The binder covered a mostly helical patch of its target, where a phenylalanine, two leucines and an alanine formed a hydrophobic center bordered by lysines, arginines and other polar residues. The target was a ribosomal protein L7Ae/L30e/S12e/Gadd45 domain-containing protein from Bacillota, possibly just one domain of it.

Target sequence: MIISVKESNRINTLVGFSIKSRQVLIGSDAILNGKNSSAIGVILIDKNLSYNTQKKLNKLETKNCRLWILSNWEDLKVIKKGVKVISILKGNLCDAIIKTFLEEEYAGSKNDK

The starting design was a 68-residue minibinder that met this patch with its first and third helices and a loop.

Starting sequence: DIKEFFEDVRELMEEIAKSDNPEIQEILRELAEIADKYDSDESFDYESPEPNRAVDLIARYFIILSDQ

Structure prediction before any mutation:
């Protein structure tokens, strides 16, 4: 699913704490070749990541592992240059990240009918 | 780096302190206790329970904001 970061301060704060508390896998190699793919709760992908790598990562998407392609990856300021994919391990920070993104999607597109 | 983690915690505490929500004020109190322990000793690593508790508190804060 393609999505944008609109609450960039909140998302950067949450992702930053996830990185600093070591609750992430950084880079496609760690995510695809890691032993704990079932521990991943969300995968965030730069839209400019190679199509073949995105295709491999799409195989990891399940009901319990969300996969989002970000149109505005550069707004994730806490991520080092050159990194085009990060995953957040299941946990309270992951839940907060997912909820923040879904809140933004809901608020931006919801019409009451 | 654990030092940078607690620097970011202190920055977030300044924003949290603006809320009059009692659940958020409880989160602030617990974060302050953890940050004060780190300032006094700097002995924590990521295997210590205090950074893990701080992570849980931070996540709860943002979940409360989303539920408003």
């Amino acid at each position: 699913m393609i999505i944008s970061v609109k609450e960039s301060n909140r998302i950067n704060t949450l992702v930053g704490f996830s990185i600093k508390s070591r609750q992430v896998l950084i880079g496609s190699d760690a995510i695809l070749n890691g032993k704990n793919s079932s521990a991943i709760g969300v995968i965030l992908i730069d839209k400019n990541l190679s199509y073949n790598t995105q295709k491999k990562l799409n195989k990891l998407e399940t009901k319990n592992c969300r996969l989002w392609i970000l149109s505005n990856w550069e707004d994730l300021k806490v991520i080092k240059k050159g990194v085009k994919v990060i995953s957040i391990l299941k946990g309270n920070l992951c839940d907060a990240i997912i909820k923040t993104f879904l809140e933004e999607e809901y608020a931006g597109s919801k019409n009451d009918k | 780096d654990i030092k940078e983690f607690f620097e970011d915690v202190r920055e977030l505490m300044e924003e949290i302190a603006k809320s009059d929500n009692p659940e958020i004020q409880e989160i602030l109190r617990e974060l302050a206790e953890i940050a004060d322990k780190y300032d006094s000793d700097e002995s924590f690593d990521y295997e210590s329970p205090e950074p893990n508790r701080a992570v849980d508190l931070i996540a709860r804060y943002f979940i409360i904001l989303s539920d408003q």

All structures and effects on binding described here were predicted by computer, and none was measured at the bench. Each mutant was made from the best design so far, called the current lead, and compared with it.

## Mutant 1: position 56

The first mutation put asparagine in place of Asp56, a helix 3 residue that hydrogen-bonded to the target's Asn92. It ranked higher than the starting design and became the current lead. Asparagine made the same hydrogen bond, so the benefit may have come from removing a charge, since a neutral amide is easier to withdraw from water than a carboxylate.

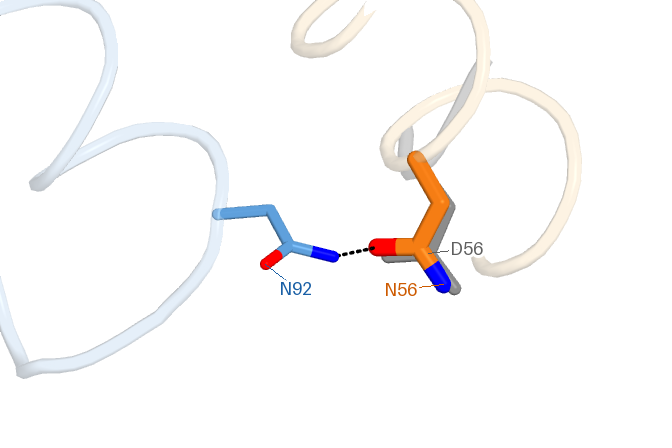
Asparagine (orange) in place of Asp56 (gray), with the target's Asn92 (blue). Dashes in these pictures mark polar contacts in a single prediction; some don't hold up in repeat predictions, and the text doesn't count them.

## Mutant 2: positions 5 and 58

Leucine went in place of both Phe5 in helix 1 and Ile58 in helix 3, each of which lay against the target's Phe17. The pair underperformed in silico and was dropped. Both leucines still reached Phe17, while elsewhere binder Asn52 gained a hydrogen bond to target Gln23 and binder Leu65 lost contact with target Arg10. Side-chain shape around Phe17 may have mattered, although neither mutation was tried alone.

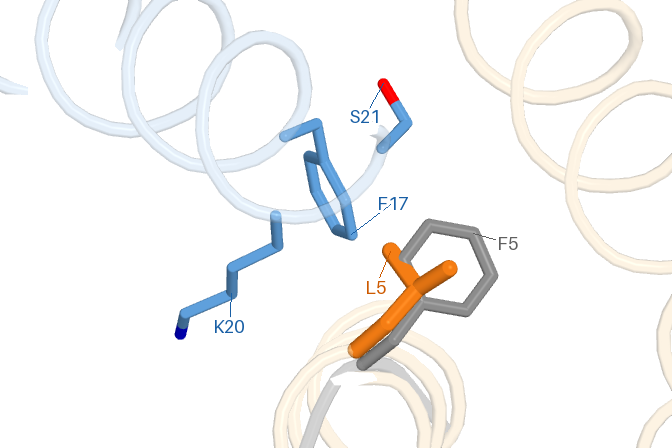
Leucine in place of Phe5, with target Phe17, Lys20 and Ser21.

## Mutant 3: positions 12 and 66

This mutant had valine in place of Leu12, which touched target Phe17 from helix 1, and glutamine in place of Ser66, which touched target Lys99 and hydrogen-bonded to Glu103 from helix 3. It ranked far lower and was discarded.

Valine still met Phe17, and glutamine contacted target Lys99 and Thr100, with hydrogen bonds to Thr100 and the Ala96 backbone. However, binder Tyr46 lost its hydrogen bond to target Lys20 and its contact with Ser21, and binder Ile63 left Lys99. The pair may have shifted how the binder sat.

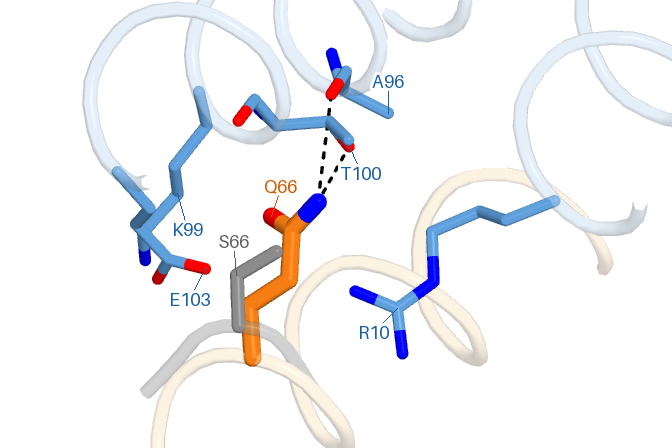
Glutamine in place of Ser66, with target Ala96, Lys99, Thr100 and Glu103.

## Mutant 4: position 62

Tryptophan was tried in place of Phe62, whose ring extended from helix 3 onto the target's Arg10, Thr13 and Leu14. The mutation was computed to be strongly unfavorable and was not kept. The binder could no longer be placed reliably on the target, perhaps because the larger indole did not fit the space available to a phenyl ring.

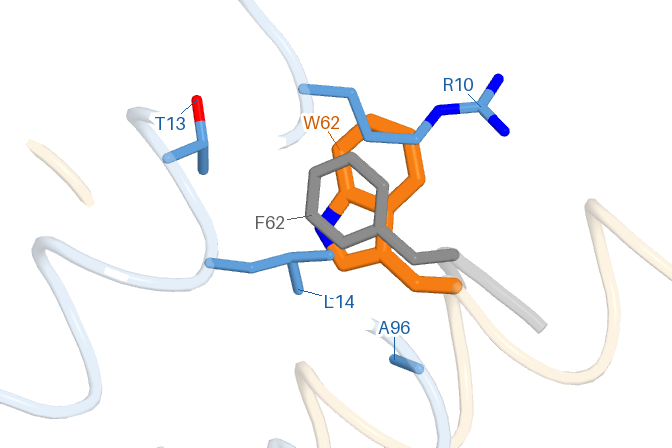
Tryptophan in place of Phe62, with target Arg10, Thr13, Leu14 and Ala96.

## Mutant 5: positions 9 and 62

Phenylalanine in place of Val9, a helix 1 contact of target Phe17, came with methionine in place of Phe62, which covered target Arg10, Thr13 and Leu14. The mutant ranked far lower, so the current lead stood. No dependable binding arrangement emerged. Crowding near Phe17 or loss of the flat ring at position 62 could each have been responsible.

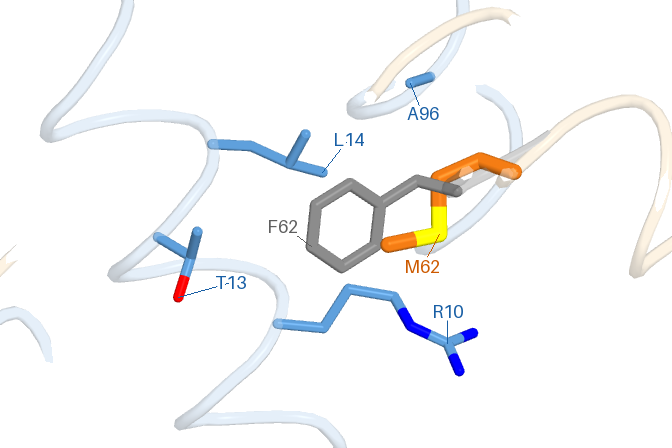
Methionine in place of Phe62, with target Arg10, Thr13, Leu14 and Ala96.

## Mutant 6: position 46

Histidine went in place of Tyr46, a loop residue that lay across target Lys20, Ser21 and Arg22 and hydrogen-bonded to the Lys20 backbone. The ranking was essentially unchanged, and tyrosine stayed. Histidine preserved the backbone bond and the Ser21 and Arg22 contacts, and added a hydrogen bond to Arg22. Binder Ser66 gained another to target Arg10, but these extra bonds brought no net predicted benefit.

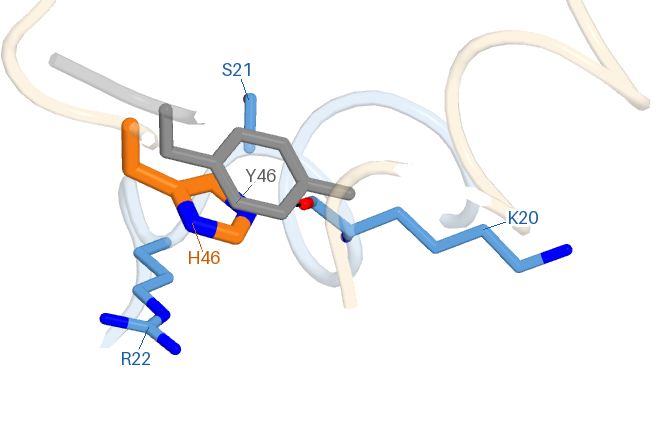
Histidine in place of Tyr46, with target Lys20, Ser21 and Arg22.

## Mutant 7: position 66

Next came alanine in place of Ser66, which touched target Lys99 and hydrogen-bonded to Glu103. This mutant outperformed the current lead in silico and replaced it. Alanine kept the Lys99 contact and gave up the hydrogen bond. An exposed bond competes with water and may have been worth little, whereas alanine generally stabilizes a helix better than serine does.

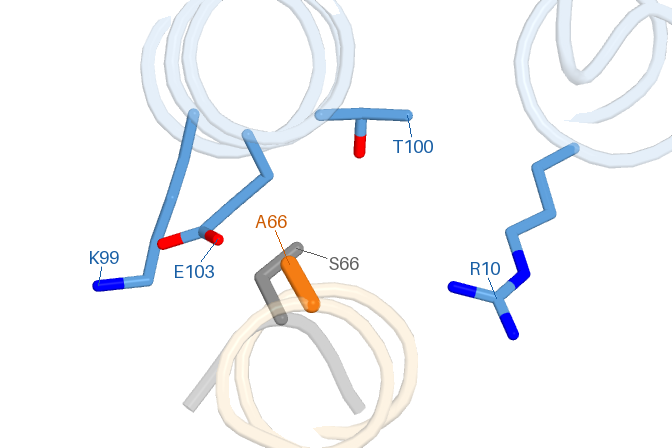
Alanine in place of Ser66, with target Arg10, Lys99, Thr100 and Glu103.

## Mutant 8: position 52

Glutamine was put in place of Asn52, a helix 3 residue with no consistent target contact. The mutation was computed to be neutral and was left out. The longer amide found no lasting partner either, which probably explained the indifference.

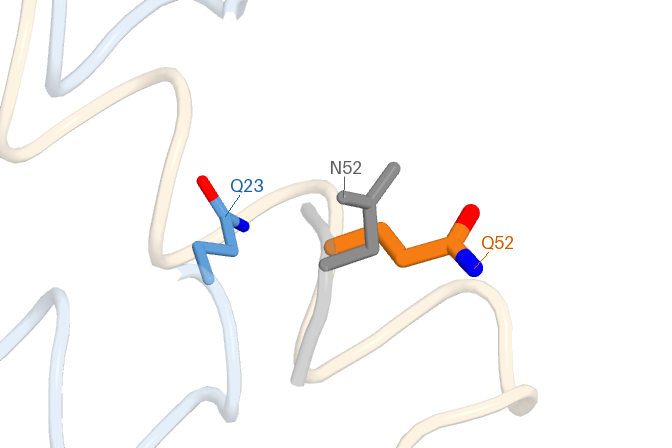
Glutamine in place of Asn52, with target Gln23.

## Mutant 9: positions 12 and 67

Here glutamate went in place of Leu12, a contact of target Phe17, and serine in place of Asp67, which formed a salt bridge with target Lys99 while sitting near the like-charged Glu103. The mutant underperformed badly in silico and was rejected. Its position on the target was uncertain. A charge beside Phe17 was a plausible cause, but removal of the salt bridge could also have contributed.

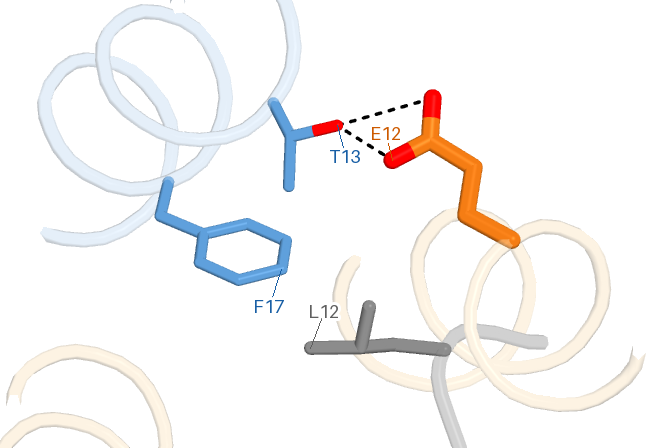
Glutamate in place of Leu12, with target Thr13 and Phe17.

## Mutant 10: positions 4 and 58

Glutamine in place of Glu4, which grazed target Lys20 from helix 1, was paired with methionine in place of Ile58, which rested on target Phe17. Together they were computed to be strongly unfavorable, and neither was kept. The prediction settled on no trustworthy complex. Flexible methionine may have supported Phe17 poorly, or the lost charge may have weakened attraction to Lys20.

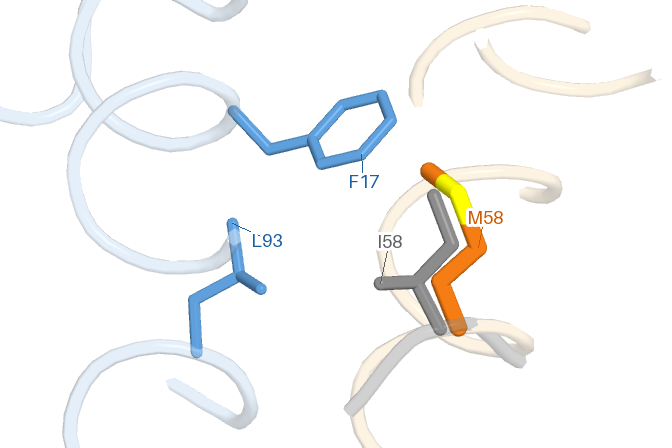
Methionine in place of Ile58, with target Phe17 and Leu93.

## Mutant 11: positions 46 and 65

This mutant carried asparagine in place of Tyr46, which spanned target Lys20 to Arg22, and methionine in place of Leu65, a helix 3 contact of target Arg10. It ranked about level with the current lead, which stayed. Methionine maintained the Arg10 contact, while asparagine only brushed Arg22. The tyrosine's contacts therefore seemed dispensable, unless methionine offset their loss.

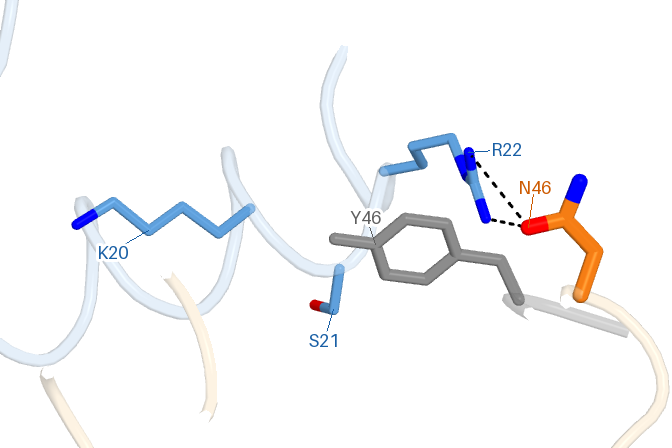
Asparagine in place of Tyr46, with target Lys20, Ser21 and Arg22.

## Mutant 12: position 9

Alanine went in place of Val9, one of the side chains surrounding target Phe17. It made little difference in silico and was not adopted. Alanine hardly reached the ring, suggesting that binder Phe5, Leu12 and Ile58 covered it well enough.

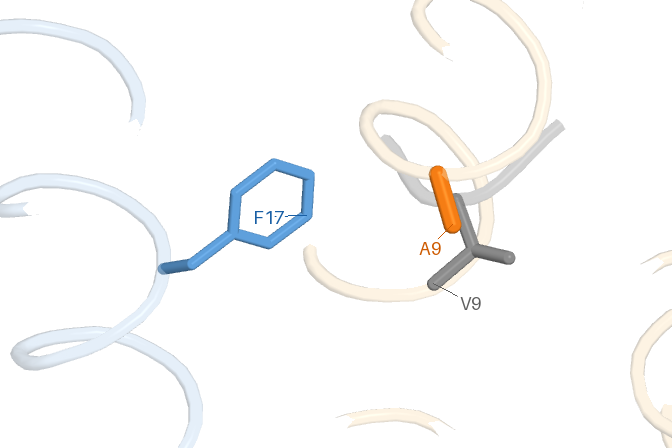
Alanine in place of Val9, with target Phe17.

## Mutant 13: position 66

Valine was tried in place of Ala66, which touched target Lys99. The two designs ranked about the same, so alanine remained. Valine reached target Thr100 and Glu103 as well as Lys99, but its weaker preference for helices may have cancelled the value of that wider contact.

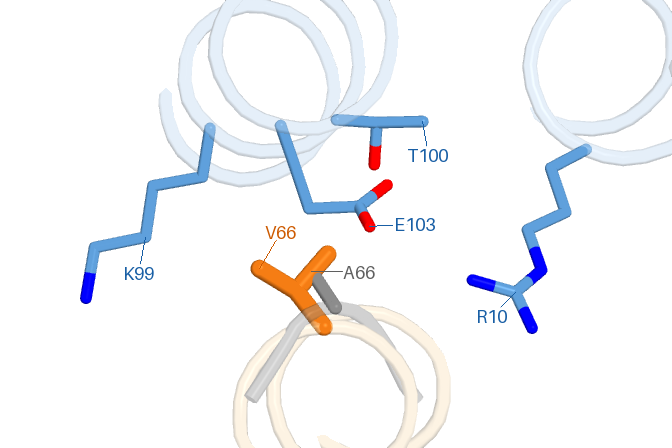
Valine in place of Ala66, with target Arg10, Lys99, Thr100 and Glu103.

## Mutant 14: positions 9 and 62

Arginine in place of Val9, beside target Phe17, was combined with leucine in place of Phe62, which sat on target Arg10, Thr13 and Leu14. The combination ranked far lower and was dropped. No reliable docking was predicted. Arginine may have been too bulky and charged for the Phe17 cluster, and leucine may have been a poor substitute for the ring, but the effects could not be separated.

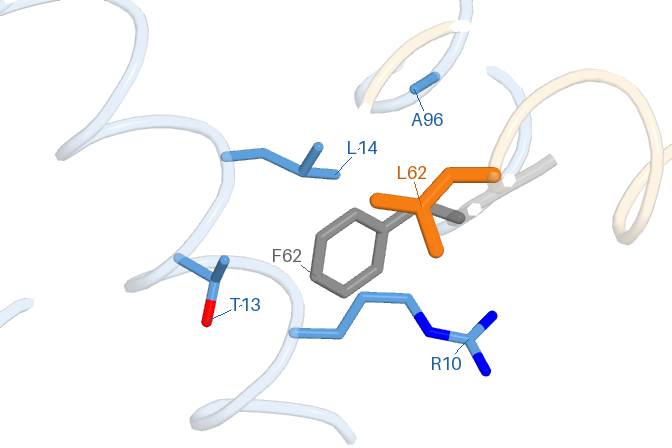
Leucine in place of Phe62, with target Arg10, Thr13, Leu14 and Ala96.

## Mutant 15: position 59

Valine went in place of Ala59, whose methyl group faced target Asn92 and Leu93 from the middle of helix 3. This was computed to be highly unfavorable, and alanine stayed. Valine added a contact with target Ala96, but binder Ile63, Leu65 and Ala66 lost theirs with Ala96, Arg10 and Lys99, respectively. The extra bulk probably propped the end of the helix away from the target.

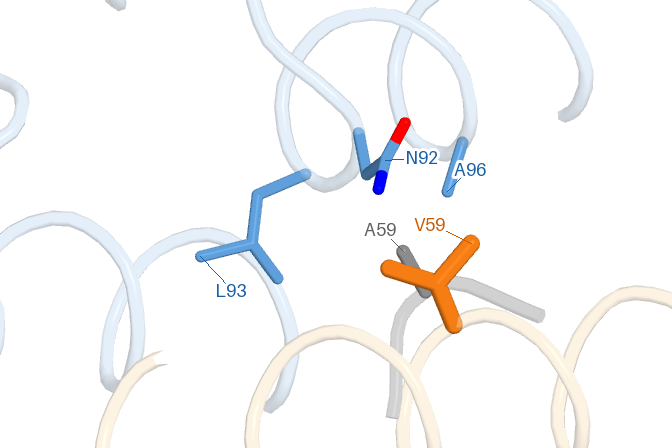
Valine in place of Ala59, with target Asn92, Leu93 and Ala96.

## Mutant 16: position 67

Proline was put in place of Asp67, which paired with target Lys99 and lay near Glu103 at the end of helix 3. The mutant underperformed by a wide margin in silico and was set aside. Proline made only glancing contact with Glu103. The missing salt bridge may have mattered, and proline, lacking a backbone NH, may also have distorted the last helical turn.

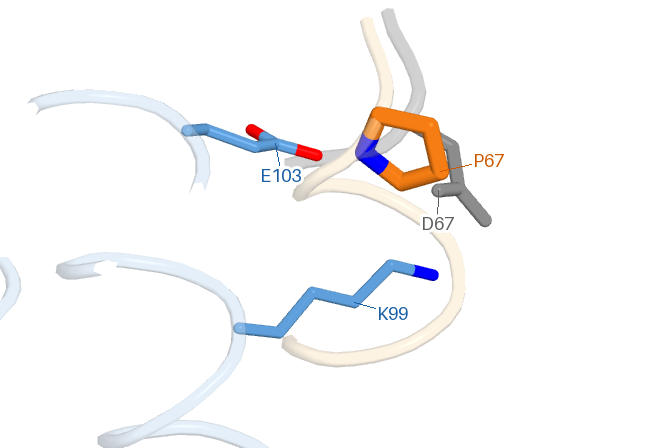
Proline in place of Asp67, with target Lys99 and Glu103.

## Mutant 17: positions 1 and 66

Serine in place of Asp1, at the N-terminus and without a stable target contact, accompanied valine in place of Ala66, which touched target Lys99. The pair ranked higher and became the current lead.

Serine lightly brushed target Lys20, and valine again reached Lys99, Thr100 and Glu103. Binder Val9 and Tyr46 no longer rested against target Phe17 and Lys20, respectively. Since valine alone had been neutral, the gain probably came from serine or from the combination, though the contacts did not explain it.

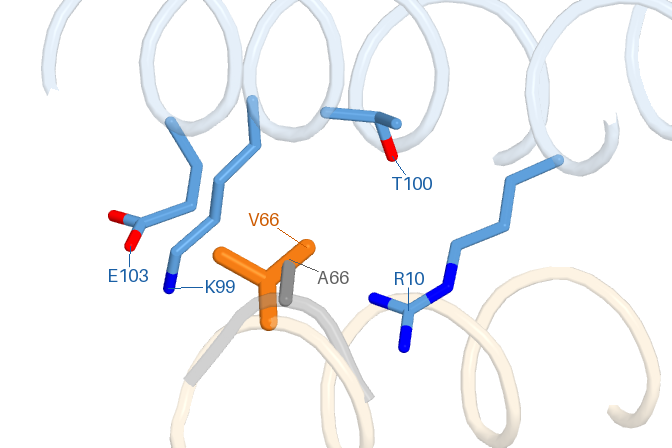
Valine in place of Ala66, with target Arg10, Lys99, Thr100 and Glu103.

## Mutant 18: positions 4 and 51

Aspartate went in place of Glu4, which lay against target Lys20, and phenylalanine in place of Pro51, which had no regular target partner early in helix 3. The pair was computed to be favorable, and both mutations were carried forward. Aspartate kept the Lys20 contact, phenylalanine met target Ser21, and binder Val9 returned to Phe17. The new aromatic contact may have helped, but neither mutation was tested separately.

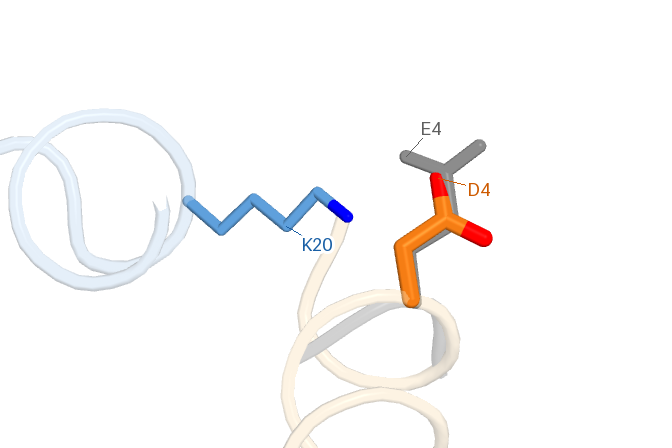
Aspartate in place of Glu4, with target Lys20.

## Mutant 19: position 59

Lysine was tried in place of Ala59, which sat against target Asn92 and Leu93. It ranked far lower, leaving the current lead unchanged. The binder had no well-defined placement on the target. As with valine, the likely problem was lack of room, here compounded by a charge.

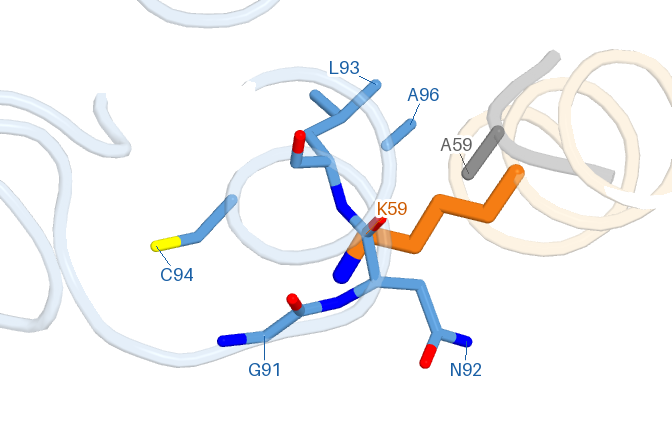
Lysine in place of Ala59, overlaid on the earlier design's pose, with target Gly91, Asn92, Leu93, Cys94 and Ala96.

## The resulting design

The best design overall was mutant 18, which ranked far higher than the start and had a confidently predicted interface. It carried serine in place of Asp1, aspartate in place of Glu4, phenylalanine in place of Pro51, asparagine in place of Asp56 and valine in place of Ser66.

Final sequence: SIKDFFEDVRELMEEIAKSDNPEIQEILRELAEIADKYDSDESFDYESPEFNRAVNLIARYFIILVDQ

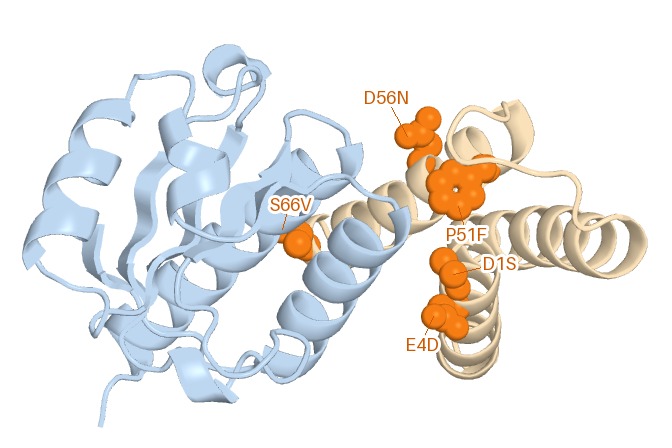
The final complex, with the target pale blue, the binder pale orange and side chains that differ from the start as orange spheres.

## What the predictions favored

The predictions favored a hydrophobic cluster around target Phe17, built from binder Phe5, Val9, Leu12 and Ile58, with Val55 covering target Leu93. Position 9 tolerated alanine, but every other mutant that altered the Phe17 cluster ranked lower, although each carried two mutations. Alongside, the binder's acidic Asp4 and Asp8 met target Lys20, the latter through a salt bridge.

The clearest preferences lay on helix 3: a neutral amide at position 56 for target Asn92, a very small side chain at 59 against Asn92 and Leu93, and phenylalanine at 62 against Arg10, Thr13 and Leu14. Binder Ile63 and Leu65 extended that face, and position 66 did best with alanine or valine near target Lys99. Phe51 was part of a favorable pair, while positions 46 and 52 tolerated the changes tried.

The predictions argued against bulk at position 59, replacement of Phe62, proline at 67 and, less certainly, large or charged substitutions in the Phe17 cluster. Extra hydrogen bonds at the rim did not reliably help, and the favored designs preserved the close fit of both helices against the target's hydrophobic center.